# A nanobody against ribosome-binding factor A

The nanobody covered a surface of ribosome-binding factor A from Fulvimarina manganoxydans where a helix lay beside a β-sheet. Nonpolar side chains lined this surface, with arginines and acidic residues around it.

Target sequence: MRDDMDRIETLIRSRIEEDFTNVPIVRVDVKPDTDEDGEDILWVRVIFDGQPADLDRRAVLKSIGRLRDVLEDIDVYDFPVISFASLADVHAASSA

Starting nanobody: EVQLVESGGGLVQAGGSLRLSCVASGITVEDSALAWYRQPPGNERDWVATIFGDDTIYADSVKGRFTVSRDNAKNTLYLQMNSLEPEDTATYYCWDYFRPIWGQGTLVTVSS

Folding the sequences together gives this model.
């Protein structure tokens, strides 16, 4: 994996921060992978400081389309799959 | 543990209808952001529709033909598919934005 992943992650985080202004975005993790058919996917995990109810529901609904737009602008056609985790949930999992 | 189980797929003629189910355990469907995705044979997975709270959004290719709904008492997400086209042939998956796990999927085949 070349340095393109750092740039991809930065662009995705910037778009997420633009769309989710009601909660602090702590980190955005992007991991490349392939499905069973060999098609490229990008796992996008958004870690935010707050509760799921604090997320803008419309922004969550539109998140896939916005990620695809950002990626297409730089000729990245990996399929993005997005999820959201609260910082508290991440800390609870790691403190065990 | 979180588990999502898709069912309701099958063989249907173009123009027909099917209703898919996604039964959830370990999460509460009412409180989750849930989506349907589909993967045509030999192609990448693609987004179909999302429901979060009272809001829904659909991909342009299915808008007006597909409807997402849920039954909170059964903890189940539904996808009603009408006016099916051969291009709708795919394995259909449900996805939870907060507990990211895929089920095994349910195959829909639309014949002309």
């Amino acid at each position: 994996m070349r340095d393109d992943m750092d740039r991809i992650e930065t662009l995705i985080r910037s778009r997420i921060e633009e769309d989710f202004t009601n909660v602090p975005i702590v980190r955005v993790d992007v991991k490349p992978d392939t499905d069973e058919d060999g098609e490229d996917i990008l796992w996008v995990r958004v870690i935010f400081d707050g509760q799921p109810a604090d997320l803008d529901r419309r922004a969550v609904l539109k998140s896939i389309g916005r990620l695809r737009d950002v990626l297409e602008d730089i000729d990245v056609y990996d399929f993005p799959v997005i999820s959201f985790a609260s910082l508290a949930d991440v800390h609870a999992a790691s403190s065990a | 543990e979180v588990q999502l189980v898709e069912s309701g797929g099958g063989l249907v003629q173009a123009g027909g209808s099917l209703r898919l189910s996604c039964v959830a355990s370990g999460i509460t469907v009412e409180d989750s952001a849930l989506a349907w995705y589909r993967q045509p044979p030999g192609n990448e997975r693609d987004w179909v529709a999302t429901i979060f709270g009272d809001d829904t959004i659909y991909a342009d290719s299915v808008k007006g033909r597909f409807t997402v709904s849920r039954d909170n008492a059964k903890n189940t997400l539904y996808l009603q598919m009408n006016s099916l086209e051969p291009e709708d042939t795919a394995t259909y998956y449900c996805w939870d934005y907060f507990r990211p796990i895929w089920g095994q999927g349910t195959l829909v085949t639309v014949s002309s």

All structures and binding changes below were predicted by computation, and none was measured. Residues are numbered sequentially along each chain, without an antibody numbering scheme. Every replacement was made in the binder, and each trial was compared with the reference, the best design up to that point.

## Trial 1: Y97H

Tyr97 in CDR3 lay against the target's Val60, Ile82 and Phe84 and formed a backbone hydrogen bond with Phe84. Y97H yielded a looser predicted binder.

His97 kept the Phe84 contacts and hydrogen-bonded to the Ile82 backbone, but no longer packed against Val60 or Ile82. The smaller, more polar ring probably covered this patch less well. Tyr97 stayed.

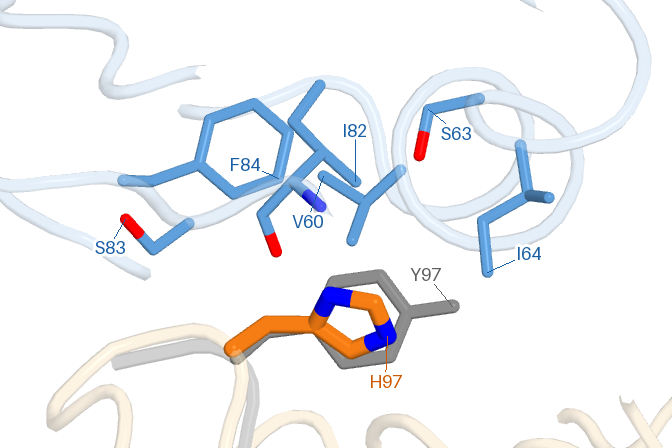
Y97H near target Val60, Ile82 and Phe84, with the old side chain gray, the new one orange and target residues blue. In every panel, a dashed line is a polar contact in that particular model; the text follows the consensus of the predictions, so the two can differ.

## Trial 2: A33L, D55M and Y97H

Ala33 in CDR1 only grazed the target's Val60, Asp55 in CDR2 touched Leu61, and Tyr97 lay against Val60, Ile82 and Phe84. With A33L, D55M and Y97H engineered in, the target was predicted to find the nanobody a tighter partner.

Leu33 reached the target's Val60, Ile64 and Phe84, while Met55 lay along Arg57 and Arg58. His97 touched Ile64 and hydrogen-bonded to the Ile82 and Phe84 backbones. Binder Glu44 also gained a salt bridge to target Arg68. Leucine may have covered surface that histidine left open, though no single replacement could be credited. All three entered the reference.

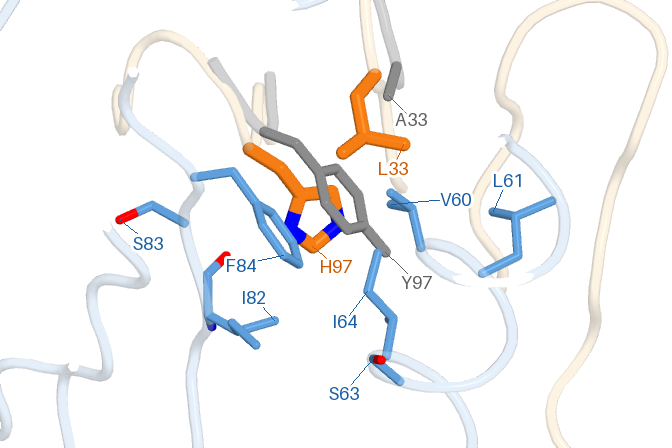
Y97H and A33L beside target Val60, Ile64, Ile82 and Phe84.

## Trial 3: F52E

Phe52 in CDR2 rested on the target's Arg57, Val60 and Leu61. When F52E was introduced, the modelled complex was far weaker.

No reliable binding arrangement emerged. Despite the nearby arginine, a carboxylate was probably a poor substitute for a ring on this largely nonpolar patch. Phe52 was retained.

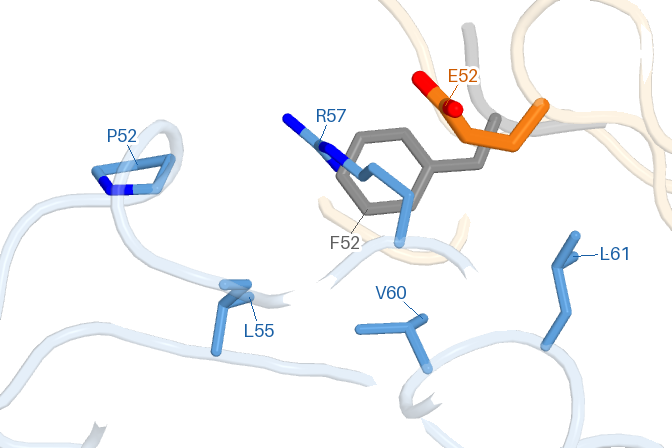
F52E with target Arg57, Val60 and Leu61.

## Trial 4: F52I

The same ring, spanning target Arg57, Val60 and Leu61, was next exchanged for isoleucine. The computed call on F52I was worse.

Ile52 touched Arg57 and Leu61 but missed Val60, and binder Asp54 lost its salt bridge to Arg57. Nonpolar character alone seemed insufficient without the ring's reach, and the reference stood.

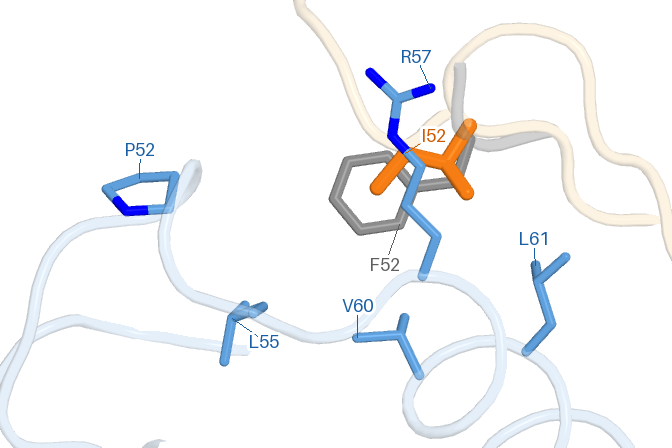
F52I with target Arg57, Val60 and Leu61.

## Trial 5: I57A

Ile57 in CDR2 contacted the target's Leu61. I57A yielded a predicted binder about equivalent to the reference.

Ala57 still touched Leu61, and binder Thr50 picked up target Ile64, suggesting that isoleucine's extra carbons were dispensable. The replacement was not carried forward.

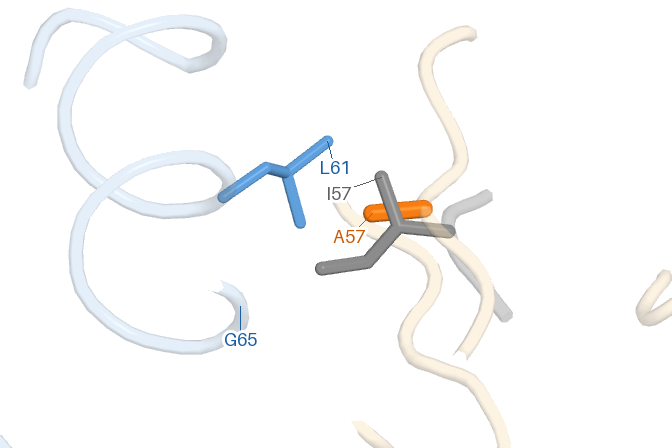
I57A near target Leu61 and Gly65.

## Trial 6: D31T, F52I and I57A

Asp31 in CDR1 had no consistent target contact, Phe52 covered the target's Arg57, Val60 and Leu61, and Ile57 met Leu61. With D31T, F52I and I57A, the nanobody was predicted to be a looser partner.

Thr31 made no lasting contact either, Ala57 kept Leu61, and Ile52 again missed Val60. Given the two preceding trials, F52I was the likeliest cause. None of the three was kept.

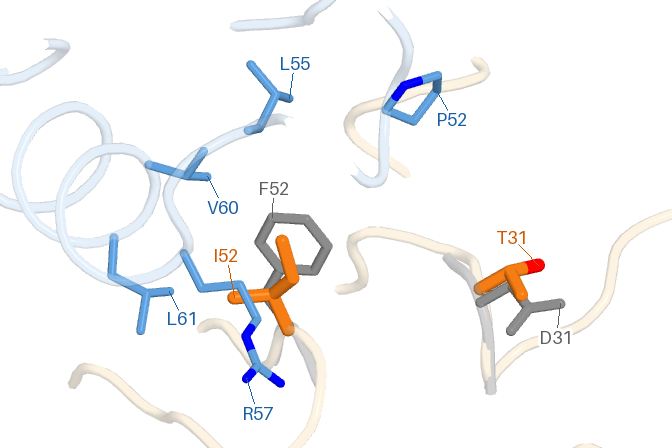
F52I and D31T, shown with target Arg57, Val60 and Leu61.

## Trial 7: I57Y

Binder Ile57, which sat on target Leu61, became tyrosine. With I57Y, the predicted complex was weaker.

Tyr57 touched Gly65 as well as Leu61, but binder Glu44 lost contact with target Phe79. A large ring against the helix may have nudged the nanobody out of position. Ile57 remained.

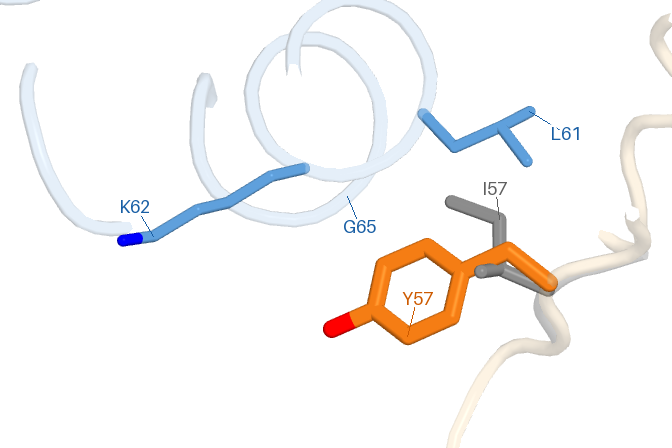
I57Y beside target Leu61, Lys62 and Gly65.

## Trial 8: F98V

Phe98 in CDR3 nestled among the target's Pro52, Leu55 and Phe84. For F98V, the predicted call was worse.

Val98 only brushed Phe84, apparently too short to fill this nonpolar cluster. The reference kept Phe98.

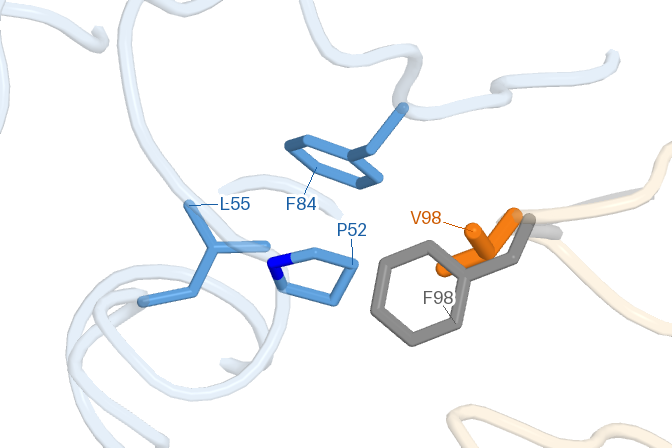
F98V with target Pro52, Leu55 and Phe84.

## Trial 9: T50G, G53T and I57V

In CDR2, Thr50 and Ile57 both touched the target's Leu61, while Gly53 skimmed Arg57. T50G, G53T and I57V together yielded a far looser predicted binder.

The variant had no dependable docked position, so contacts could not explain the result. Moving glycines can alter a loop's shape, but these replacements were not tested separately. All were dropped.

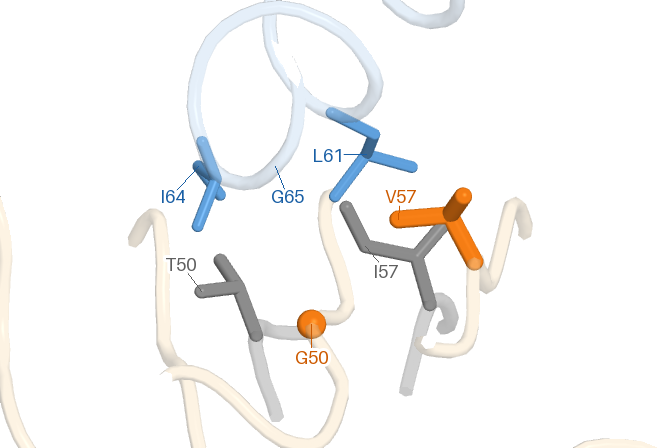
I57V and T50G near target Leu61, Ile64 and Gly65.

## Trial 10: F52L, I57W and P100L

Phe52 covered the target's Arg57, Val60 and Leu61, Ile57 met Leu61, and Pro100 in CDR3 rested on Ser83. With F52L, I57W and P100L, the target was expected to find the nanobody a much looser partner.

No trustworthy complex was obtained. Losing the ring at binder position 52 and adding bulk at 57 both echoed earlier setbacks, though the blame could not be divided. The reference was unchanged.

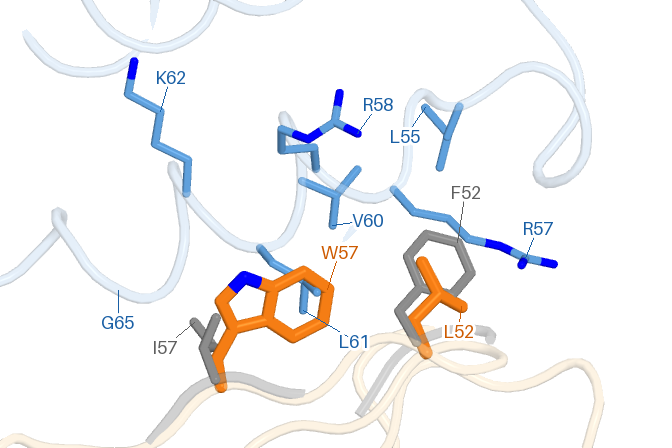
F52L and I57W, laid onto the earlier design's pose, with target Arg57, Val60, Leu61 and Gly65.

## Trial 11: I57R

Binder Ile57, in contact with target Leu61, became arginine. When I57R was introduced, the computed complex was weaker.

Like tyrosine, the arginine reached Leu61 and Gly65 while binder Glu44 lost target Phe79. The shared pattern pointed to size more than charge. Ile57 stayed.

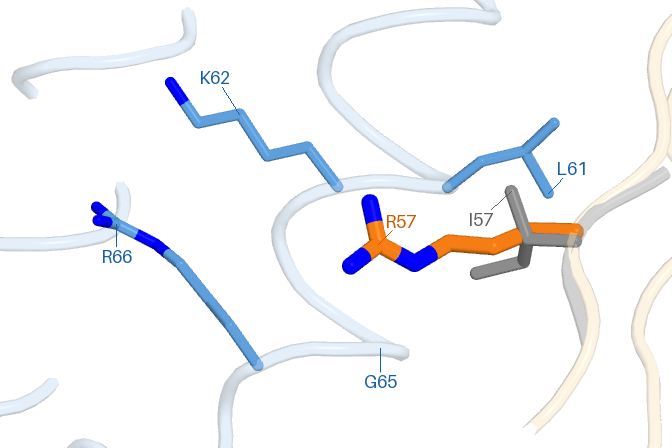
I57R beside target Leu61, Lys62, Gly65 and Arg66.

## Trial 12: P100A

Binder Pro100 leaned on the target's Ser83. The computed call on P100A was better.

Ala100 scarcely reached Ser83, so added contact did not explain the gain. A small side chain without proline's backbone constraint may have let CDR3 settle more easily. P100A joined the reference.

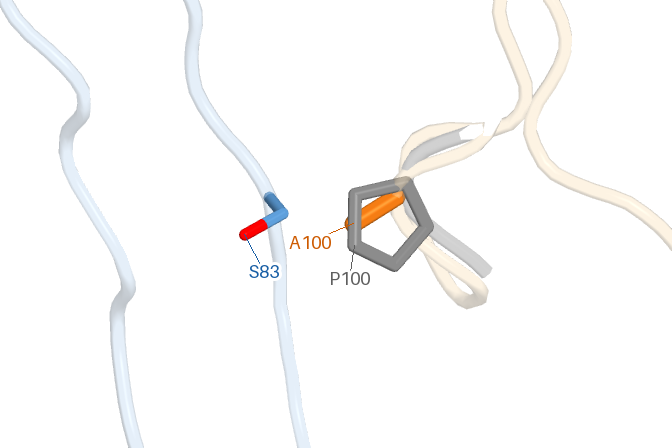
P100A next to target Ser83.

## Trial 13: A100I

The binder's Ala100, only just touching target Ser83, became isoleucine. A100I yielded a looser predicted binder.

Ile100 restored packing on Ser83, and binder Gln39 gained a hydrogen bond to target Asp37. More contact brought no benefit, perhaps because a bulky, branched residue constrained the loop. Ala100 was retained.

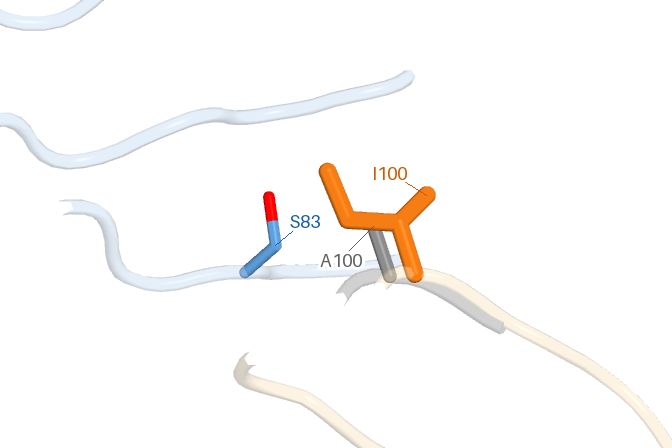
A100I next to target Ser83.

## Trial 14: F98V

Phe98, set among the target's Pro52, Leu55 and Phe84, was again replaced, now with Ala100 present. F98V made the nanobody a far looser partner in the prediction.

Val98 again made only glancing contact with Phe84, and binder Phe52 lost target Leu55. The two binder rings may have supported each other around that leucine. Phe98 stayed.

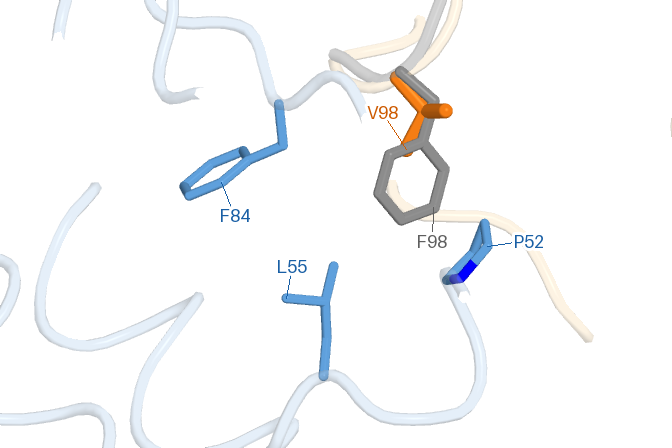
F98V with target Pro52, Leu55 and Phe84.

## Trial 15: D54Q

Asp54 in CDR2 formed a salt bridge with the target's Arg57. With D54Q, the modelled complex was essentially no different.

Neutral Gln54 hardly touched Arg57. The bridge apparently added little, as is common for ion pairs that compete with water. The reference kept Asp54.

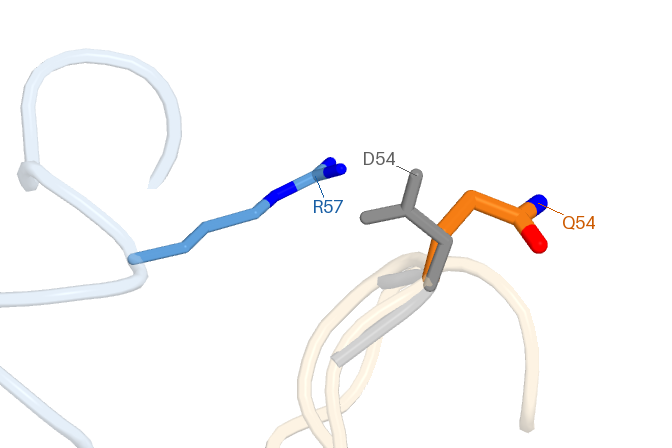
D54Q near target Arg57.

## Trial 16: L33A, M55D and I57A

Leu33 contacted the target's Val60, Ile64 and Phe84, Met55 ran along Arg57 and Arg58, and Ile57 met Leu61. For L33A, M55D and I57A together, the predicted call was far worse.

Ala33 only grazed Val60, Ala57 kept Leu61, and Asp55 formed a salt bridge with Arg58. Binder Trp47 and Phe52 lost target Gly65 and Leu55, respectively. Since I57A alone had been tolerated, the two reversions were the likely cause, with the new ion pair failing to offset lost packing. The set was discarded.

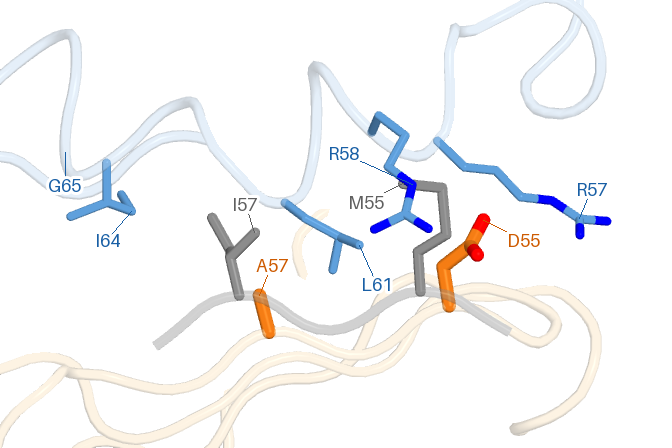
M55D and I57A with target Arg57, Arg58 and Leu61.

## Trial 17: I57A

Binder Ile57, still against target Leu61, was shortened on its own, this time alongside Ala100. I57A yielded a tighter predicted binder and entered the reference.

Ala57 preserved the Leu61 contact. A small residue may have sat more easily against the helix, but the contacts did not explain why a previously neutral replacement now helped.

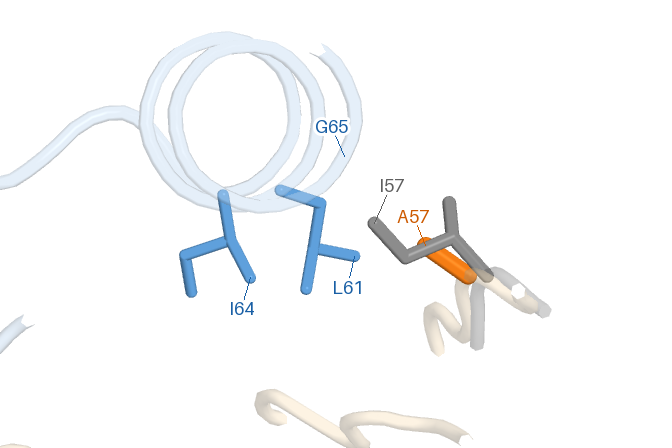
I57A near target Leu61, Ile64 and Gly65.

## The final design

The best design carried A33L, D55M, I57A, Y97H and P100A. It was predicted to bind far better than the starting nanobody, with a confidently modelled interface.

Final nanobody: EVQLVESGGGLVQAGGSLRLSCVASGITVEDSLLAWYRQPPGNERDWVATIFGDMTAYADSVKGRFTVSRDNAKNTLYLQMNSLEPEDTATYYCWDHFRAIWGQGTLVTVSS

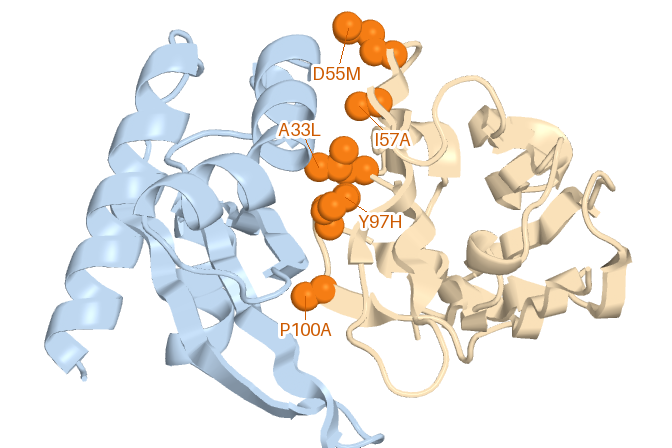
The final complex, with the target pale blue, the binder pale orange and side chains that differ from the start as orange spheres.

## What the target wants from a binder

The predictions favored broad nonpolar coverage, with phenylalanine at binder position 52 over target Leu55, Arg57, Val60 and Leu61, and at 98 against Pro52, Leu55 and Phe84. They also favored Leu33 and Met55 as a pair, with leucine bridging target Val60, Ile64 and Phe84. His97 hydrogen-bonded to the target's strand, but was favored only in their company.

Binder Trp95 and Trp102 on target Trp43 and Val81, Trp47 on Ile64, and the salt bridge from Asp46 to Arg68 completed the main contacts, although their importance went untested.

At binder positions 57 and 100, the predictions favored alanine, and the charge at 54 appeared optional. They argued against bulk at 57 or 100, against trading either phenylalanine for a smaller residue, and especially against a negative charge at 52.